# Shaping a minibinder against a VRR-NUC domain-containing protein

The target is a VRR-NUC domain-containing protein from Acetobacteraceae, possibly a single domain of the full protein. The binder has 63 residues.

Target sequence: MNEAQIQAEIMLRVGSLHGVRLFRNSVGEGWVGRTIRHEGSRLLLEHPRRVTFGWCPGSSDLLGYRSREITPDMVGQTVAQLVAIEVKGPRGRATMEQARFIEVVRRHGATAGVARSVDEALATLGLVQA

Starting binder: QVDYEFDFEKAGFDPDQNKGIFQAAKKIAETAAKNEGLTEEQEKKLFKSLMRLMLDVKKELNQ

Predicted structure:
Amino acid sequence: MNEAQIQAEIMLRVGSLHGVRLFRNSVGEGWVGRTIRHEGSRLLLEHPRRVTFGWCPGSSDLLGYRSREITPDMVGQTVAQLVAIEVKGPRGRATMEQARFIEVVRRHGATAGVARSVDEALATLGLVQA
Amino acid sequence: QVDYEFDFEKAGFDPDQNKGIFQAAKKIAETAAKNEGLTEEQEKKLFKSLMRLMLDVKKELNQ
Repeated sequence: MNEAQIQAEIMLRVGSLHGVRLFRNSVGEGWVGRTIRHEGSRLLLEHPRRVTFGWCPGSSDLLGYRSREITPDMVGQTVAQLVAIEVKGPRGRATMEQARFIEVVRRHGATAGVARSVDEALATLGLVQA
Repeated sequence: QVDYEFDFEKAGFDPDQNKGIFQAAKKIAETAAKNEGLTEEQEKKLFKSLMRLMLDVKKELNQ
């Protein structure tokens, strides 16, 4: 079972839970502008601007939310907690950049972690008990 | 129905370098609002808080 298969399984089984939704975070760069010519593998743009996709370099593969009820003074209110899941194959490890992203995003109130299985993704969300 | 607006220039961010953040915050807020029955006001508030969080995280990681 490779990383892509694990990611798909997490999206299917965790991202369909009540109060949880996940989607892929594809980090990259592109160019936008008015197309002058398209010549095979090349594109000529007028007024080109570089754009970035995804959250940021090192950000986790899966993003989303989980709903939570919090504190007695907020009883009955539901909040959406940001979720970030870095998906790895069975032997994969987070890069330093990825690990730092997880640390920083947790400090800002998100739940985040590395997952090599559905069970590890559930544990990141605090749902491992079943 | 809900207009997701964010003035990147006023907030000091380049929209072309944060388009992915805008789309992610919108998708999360939109989906959460639908699934959790949020009002339009709650959805806009969630969107703006997600924008702030995601931009602040990116800014910290770039320091």

Two binder helices lie against a site built from target strands (including R21, F23, Y65, A80 and L82), a loop around W55, and a helix spanning R100 to H108. All structures and binding effects here are predicted, and none is measured.

Each variant carries substitutions in the binder and is compared with the running best, initially the starting design.

## A24L

Problem: A24, in helix 1, has no steady contact with the target. What does leucine do here?

Solution: The variant ranks worse. L24 packs against target G54, W55 and L63, so the added contacts alone do not explain the result.

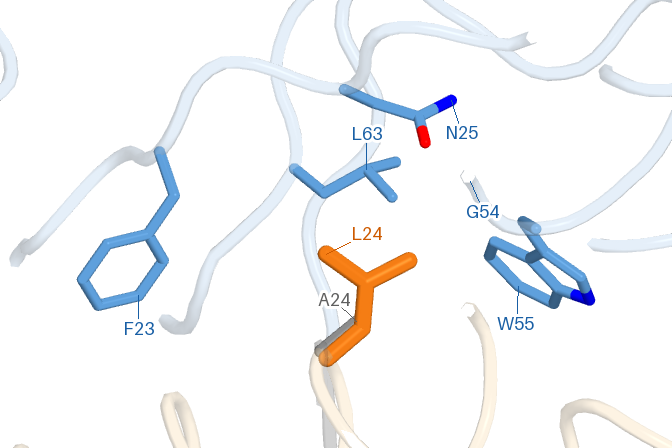
A24L beside target G54, W55 and L63, with the old side chain gray, the new one orange and target residues blue. Only one of the repeated predictions is pictured each time, with dashes for its possible hydrogen bonds; the text counts only contacts that most of the models share.

## M54I

Problem: M54, in helix 2, rests on target W55 and hydrogen-bonds to it through the backbone. Can isoleucine stand in?

Solution: It ranks far worse, with no reliable binding pose. A side chain branched near the backbone may lack methionine's freedom to fit around the tryptophan.

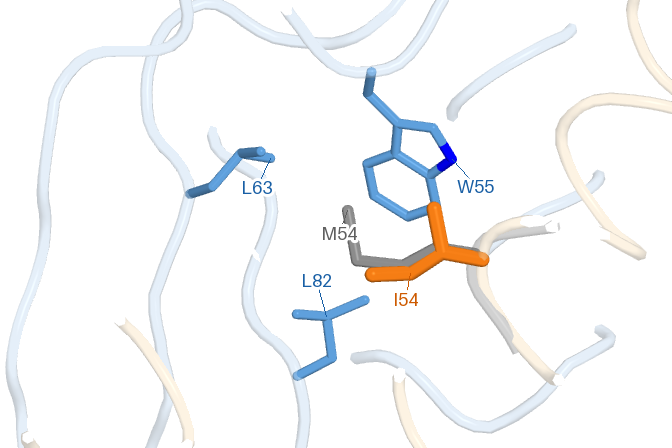
M54I overlaid on the earlier pose, near target W55, L63 and L82.

## I28V

Problem: I28, in helix 1, packs against target F23, G64 and Y65. How does the smaller valine fare?

Solution: The calculation strongly disfavors it and cannot place the binder with confidence. Losing a methyl group may leave this hydrophobic patch underfilled.

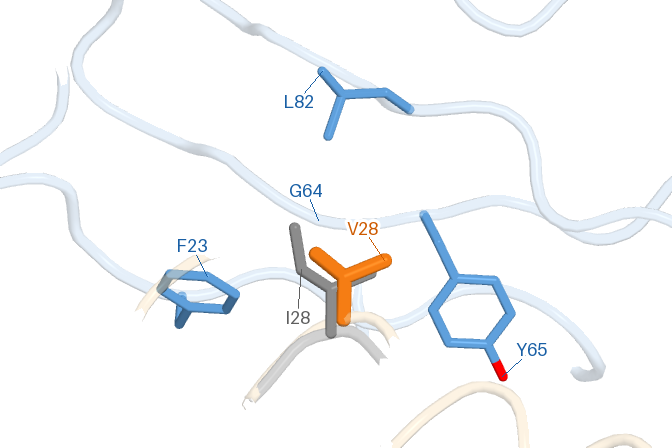
I28V overlaid on the earlier pose, near target F23, G64 and Y65.

## E60N

Problem: E60, in helix 2, forms a salt bridge with target R107, touches V104, and hydrogen-bonds to H108 and, through its backbone, R100. What happens with asparagine?

Solution: The variant ranks far lower, and its pose is uncertain. Shorter and neutral, asparagine cannot form the salt bridge, a likely cost.

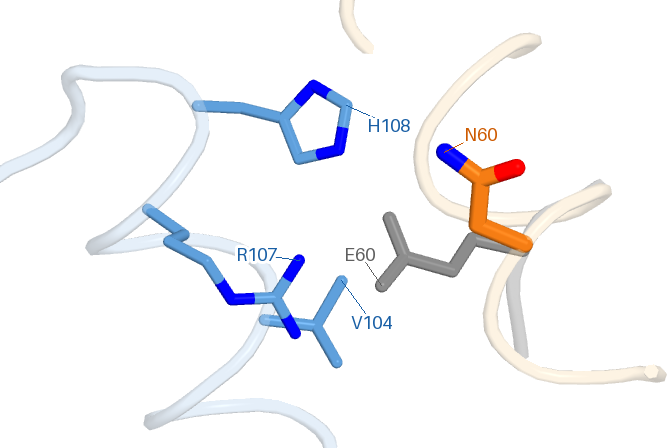
E60N overlaid on the earlier pose, near target V104, R107 and H108.

## L46I

Problem: L46, in helix 2, leans on target A80. Does its isomer behave differently?

Solution: Isoleucine ranks worse and yields no dependable pose. Its earlier branch point may suit the helix or the contact less well.

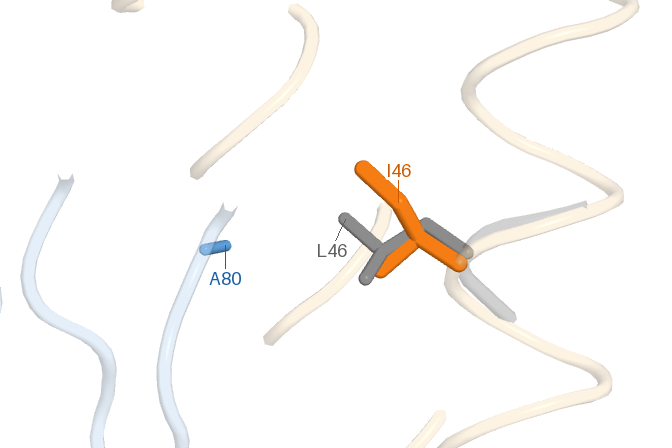
L46I beside target A80.

## V57L

Problem: V57, in helix 2, sits among target W55, F101, V104, V105 and H108. What follows from an extra carbon?

Solution: Leucine is heavily disfavored by the calculation, leaving the binder's placement unresolved. The pocket probably has room only for a compact side chain.

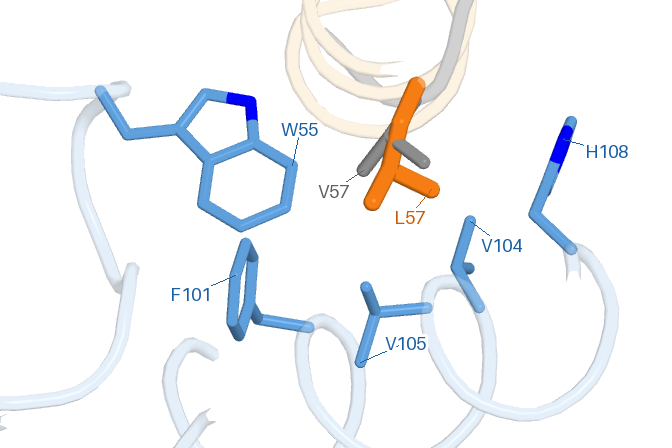
V57L overlaid on the earlier pose, among target W55, F101, V104, V105 and H108.

## L61I

Problem: L61, near the end of helix 2, packs against target R100, F101 and V104, with a backbone hydrogen bond to R100. How does isoleucine compare?

Solution: It ranks lower, without a trustworthy pose. Both residues are hydrophobic, so shape is the likely difference.

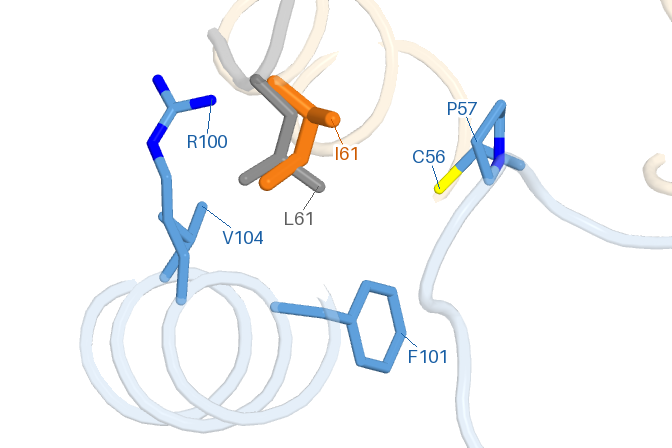
L61I beside target R100, F101 and V104.

## I21K/N35I/L61Y

Problem: In helix 1, I21 touches target W55 and N35 hydrogen-bonds to target Y65, while L61 meets the target helix. What if all three change?

Solution: This variant ranks far worse, and no clear pose emerges. Charge beside the tryptophan, a lost hydrogen bond or a bulky ring could each contribute, but their effects cannot be separated.

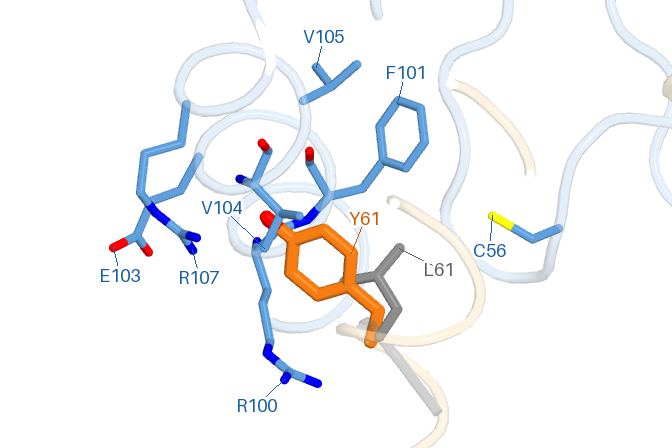
L61Y from this variant, overlaid on the earlier pose near target R100, F101 and V104.

## E60K

Problem: E60 pairs with target R107 and H108. What does reversing its charge do?

Solution: The calculation strongly disfavors lysine and settles on no convincing pose. Its positive charge would be expected to repel the arginine.

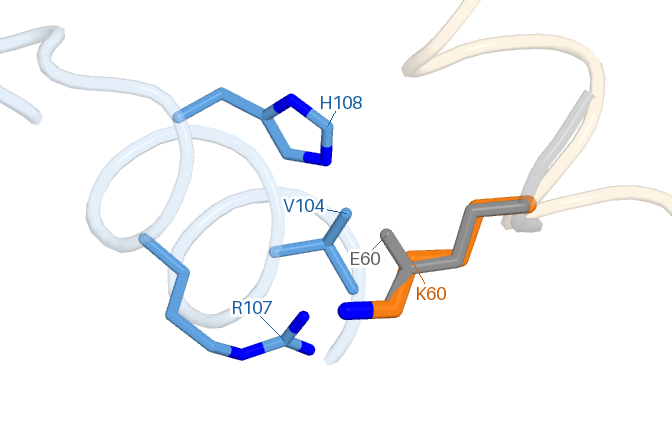
E60K overlaid on the earlier pose, near target R107 and H108.

## L53M

Problem: L53, in helix 2, packs against target W55, L82 and H108. How does methionine fare?

Solution: It ranks about the same, and the running best stays. M53 keeps those contacts and also reaches target V105, suggesting that this position tolerates different shapes.

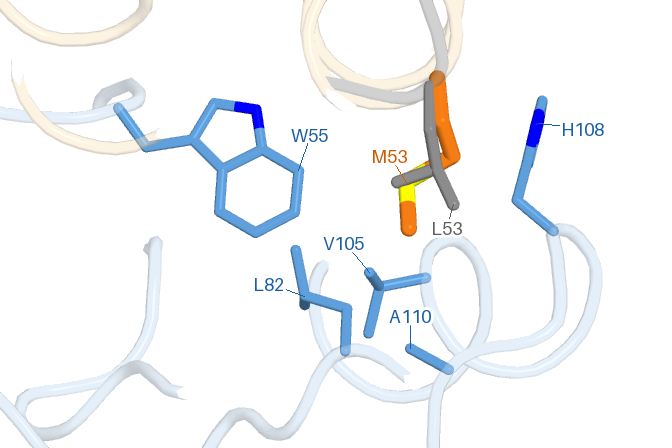
L53M beside target W55, L82, V105 and H108.

## E60D

Problem: Aspartate has the charge of E60 on a shorter side chain. How does it serve opposite target R107 and H108?

Solution: The variant ranks far lower, with its placement in doubt. Charge alone seems insufficient, and glutamate's reach probably matters too.

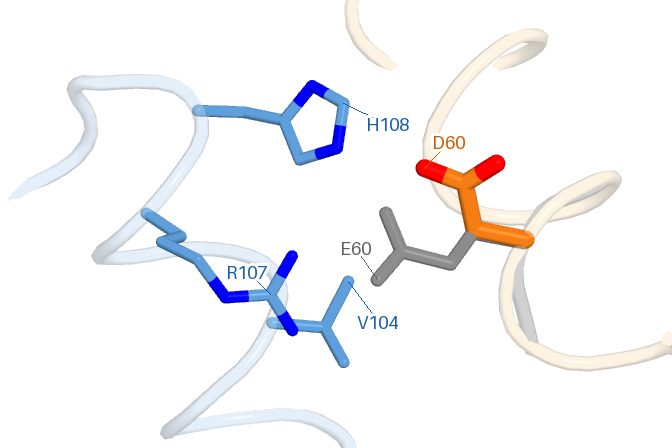
E60D overlaid on the earlier pose, near target R107 and H108.

## N35R/E36R/E60N

Problem: N35 and E36, ending helix 1, hydrogen-bond to target Y65, and E36 also packs against Y65 and S67. What happens when both become arginine and E60, the partner of target R107, becomes asparagine?

Solution: The combination ranks far worse and has no credible pose. E60N alone does likewise, so the arginines' own effects remain unknown.

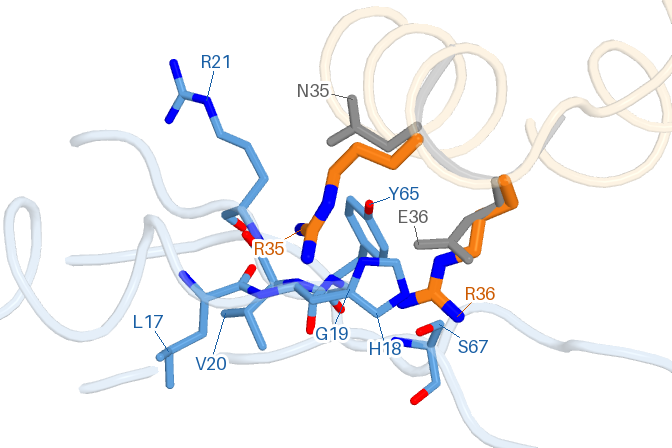
N35R and E36R overlaid on the earlier pose, near target R21, Y65 and S67.

## E36S

Problem: E36 lies against target Y65 and S67. What does a small polar side chain do here?

Solution: Serine is sharply disfavored by the calculation, and the pose becomes uncertain. It is probably too short to reproduce glutamate's hydrogen bond to target Y65.

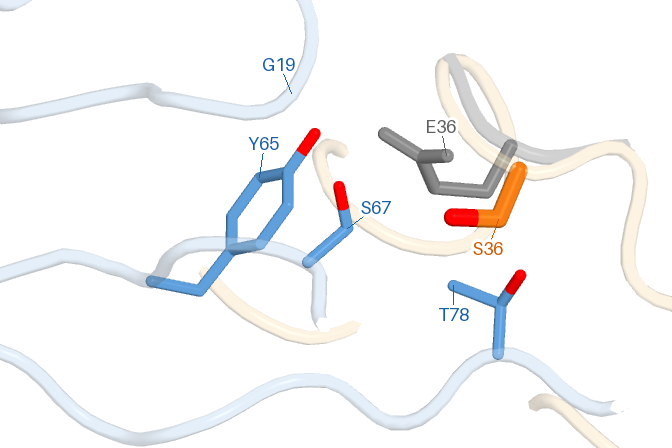
E36S overlaid on the earlier pose, near target Y65 and S67.

## T31A

Problem: T31, in helix 1, touches target R21. What comes of trimming it to alanine?

Solution: The variant ranks better and becomes the running best. A31 packs against both target R21 and F23. Alanine favors helices, and its small size may let this one sit closer to the strand.

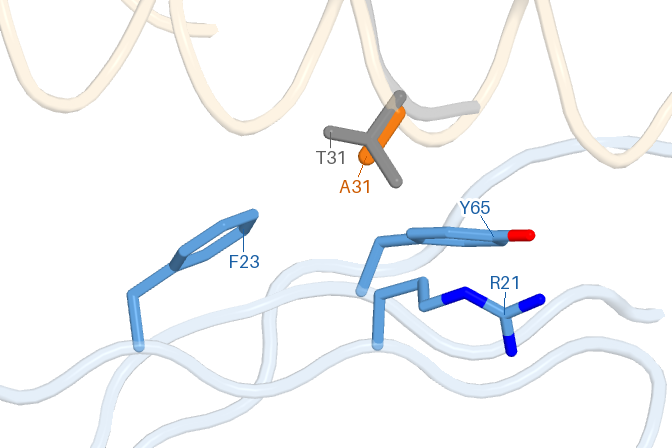
T31A beside target R21 and F23.

## I28L

Problem: In the running best, I28 contacts target F23 and G64. How does leucine, equal in size, compare?

Solution: It ranks far lower, with no well-defined pose. Together with I28V, this suggests that both the volume and the branching of isoleucine matter.

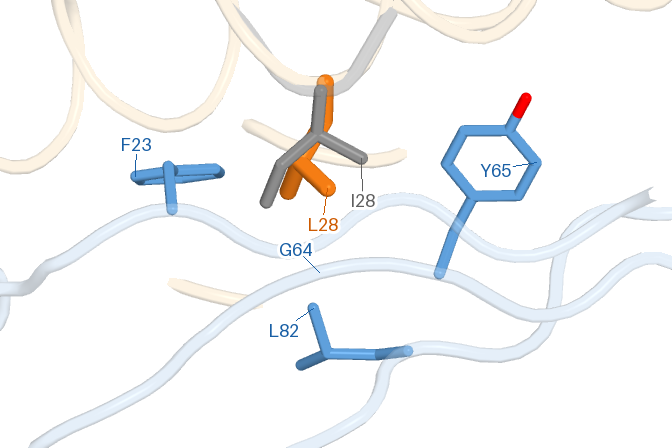
I28L beside target F23, G64 and Y65.

## E36W

Problem: E36 packs against target Y65 and hydrogen-bonds to it. What does a large aromatic ring do instead?

Solution: The calculation strongly disfavors tryptophan and offers no reliable placement. Like serine, it lacks the carboxylate that probably accepts the tyrosine's hydrogen bond.

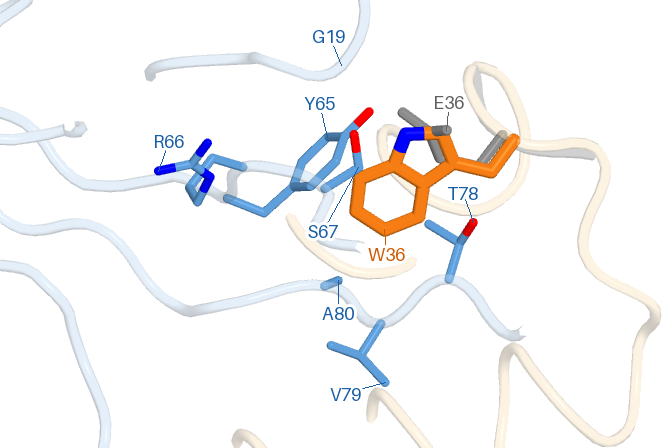
E36W overlaid on the earlier pose, near target Y65, S67 and T78.

## L38Y

Problem: L38, in the loop between the helices, makes no lasting target contact. How does tyrosine fare?

Solution: The variant ranks far better, so L38Y joins T31A in the running best. Y38 hydrogen-bonds to the backbone of target A80. Its long, hydroxyl-tipped side chain likely anchors the loop to the strand, which leucine cannot do.

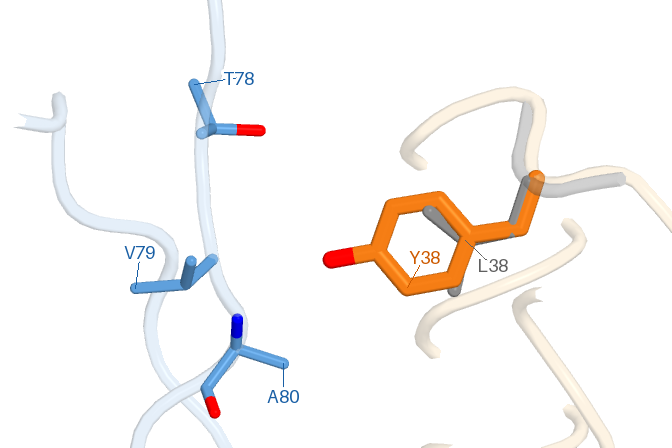
L38Y beside target T78, V79 and A80.

## F13V/A24L/L53K

Problem: Neither F13, in a loop, nor A24 steadily touches the target, while L53 packs against target W55, L82 and H108. What do these substitutions do together?

Solution: The variant ranks higher, and all three are carried forward. V13 still has no steady contact, and L24 packs against target G54, W55 and L63. K53 lies along target H108 and hydrogen-bonds to its backbone, as suits a lysine at a helix end.

Hydrogen bonds also appear between the backbones of binder G20 and target T52, from binder E36 to target T78, and from binder Y38 to that threonine's backbone. No single substitution can take the credit. A24L alone ranks worse in the starting design, so it either depends on context or is outweighed here.

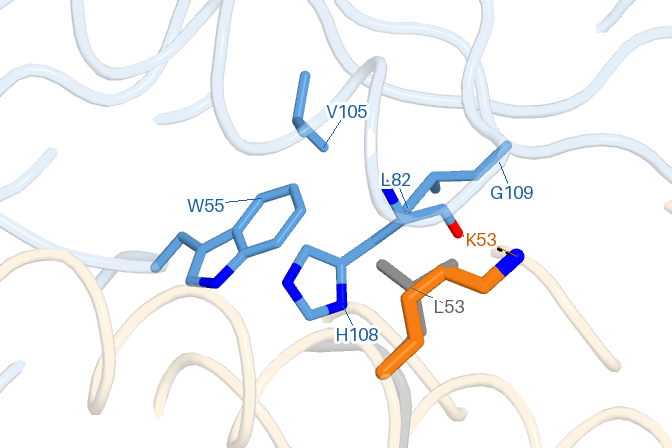
L53K from this variant, beside target W55, L82 and H108.

## A32V

Problem: A32, in helix 1, rests on target Y65. What does the larger valine do?

Solution: It ranks worse. V32 adds contact with target A80, but binder N35 loses a hydrogen bond to target R21, and binder E36 and Y38 lose theirs to target T78 and its backbone, respectively. The added bulk may nudge this end of the helix out of position.

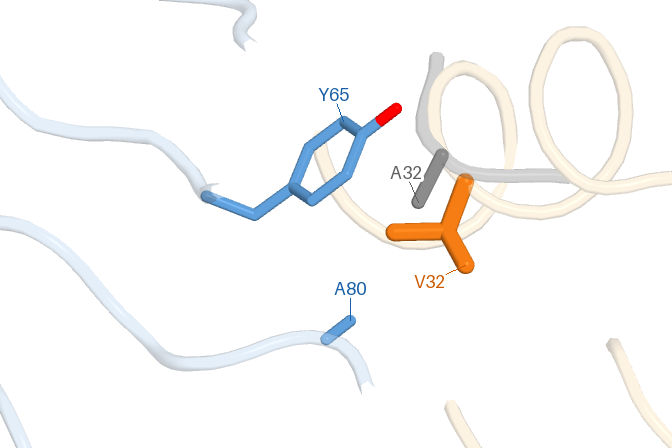
A32V beside target Y65 and A80.

## What this target wants from a binder

The best design carries F13V/A24L/T31A/L38Y/L53K. It ranks far better than the start, and its interface is predicted with confidence.

Final binder: QVDYEFDFEKAGVDPDQNKGIFQLAKKIAEAAAKNEGYTEEQEKKLFKSLMRKMLDVKKELNQ

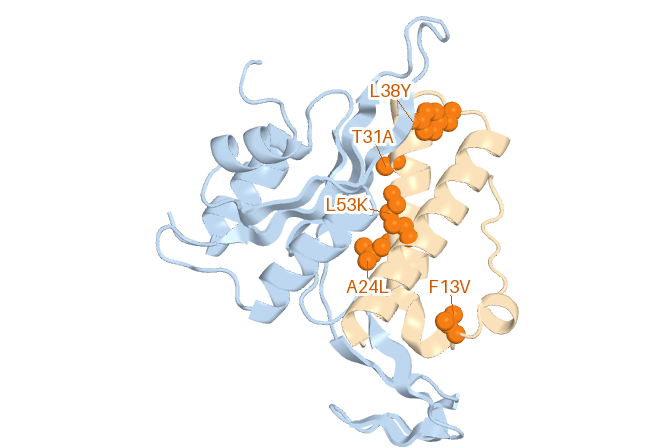
The final complex, with the target pale blue, the binder pale orange and side chains that differ from the start as orange spheres.

The predictions favor closely fitted hydrophobic residues in the binder: I28 against target F23, L46 on target A80, M54 on target W55, and V57 and L61 against the target helix. Even conservative substitutions at these positions rank lower. Alanine is preferred to threonine at binder position 31 and to valine at 32. Position 53 is more permissive, accepting methionine or, alongside other substitutions, lysine.

Around this core, the calculation favors polar groups with enough reach: binder E60 for target R107 and H108, binder E36 for target Y65, and binder Y38 for the backbone of target T78 and A80. Binder D16 and Q17 bond to the target strand from R49 to T52 in both the starting and final models, though neither is varied.

The predictions argue against shortening either glutamate, removing its charge, or adding bulk at binder positions 32 and 57. A new contact does not by itself improve predicted binding, especially if neighboring hydrogen bonds are lost.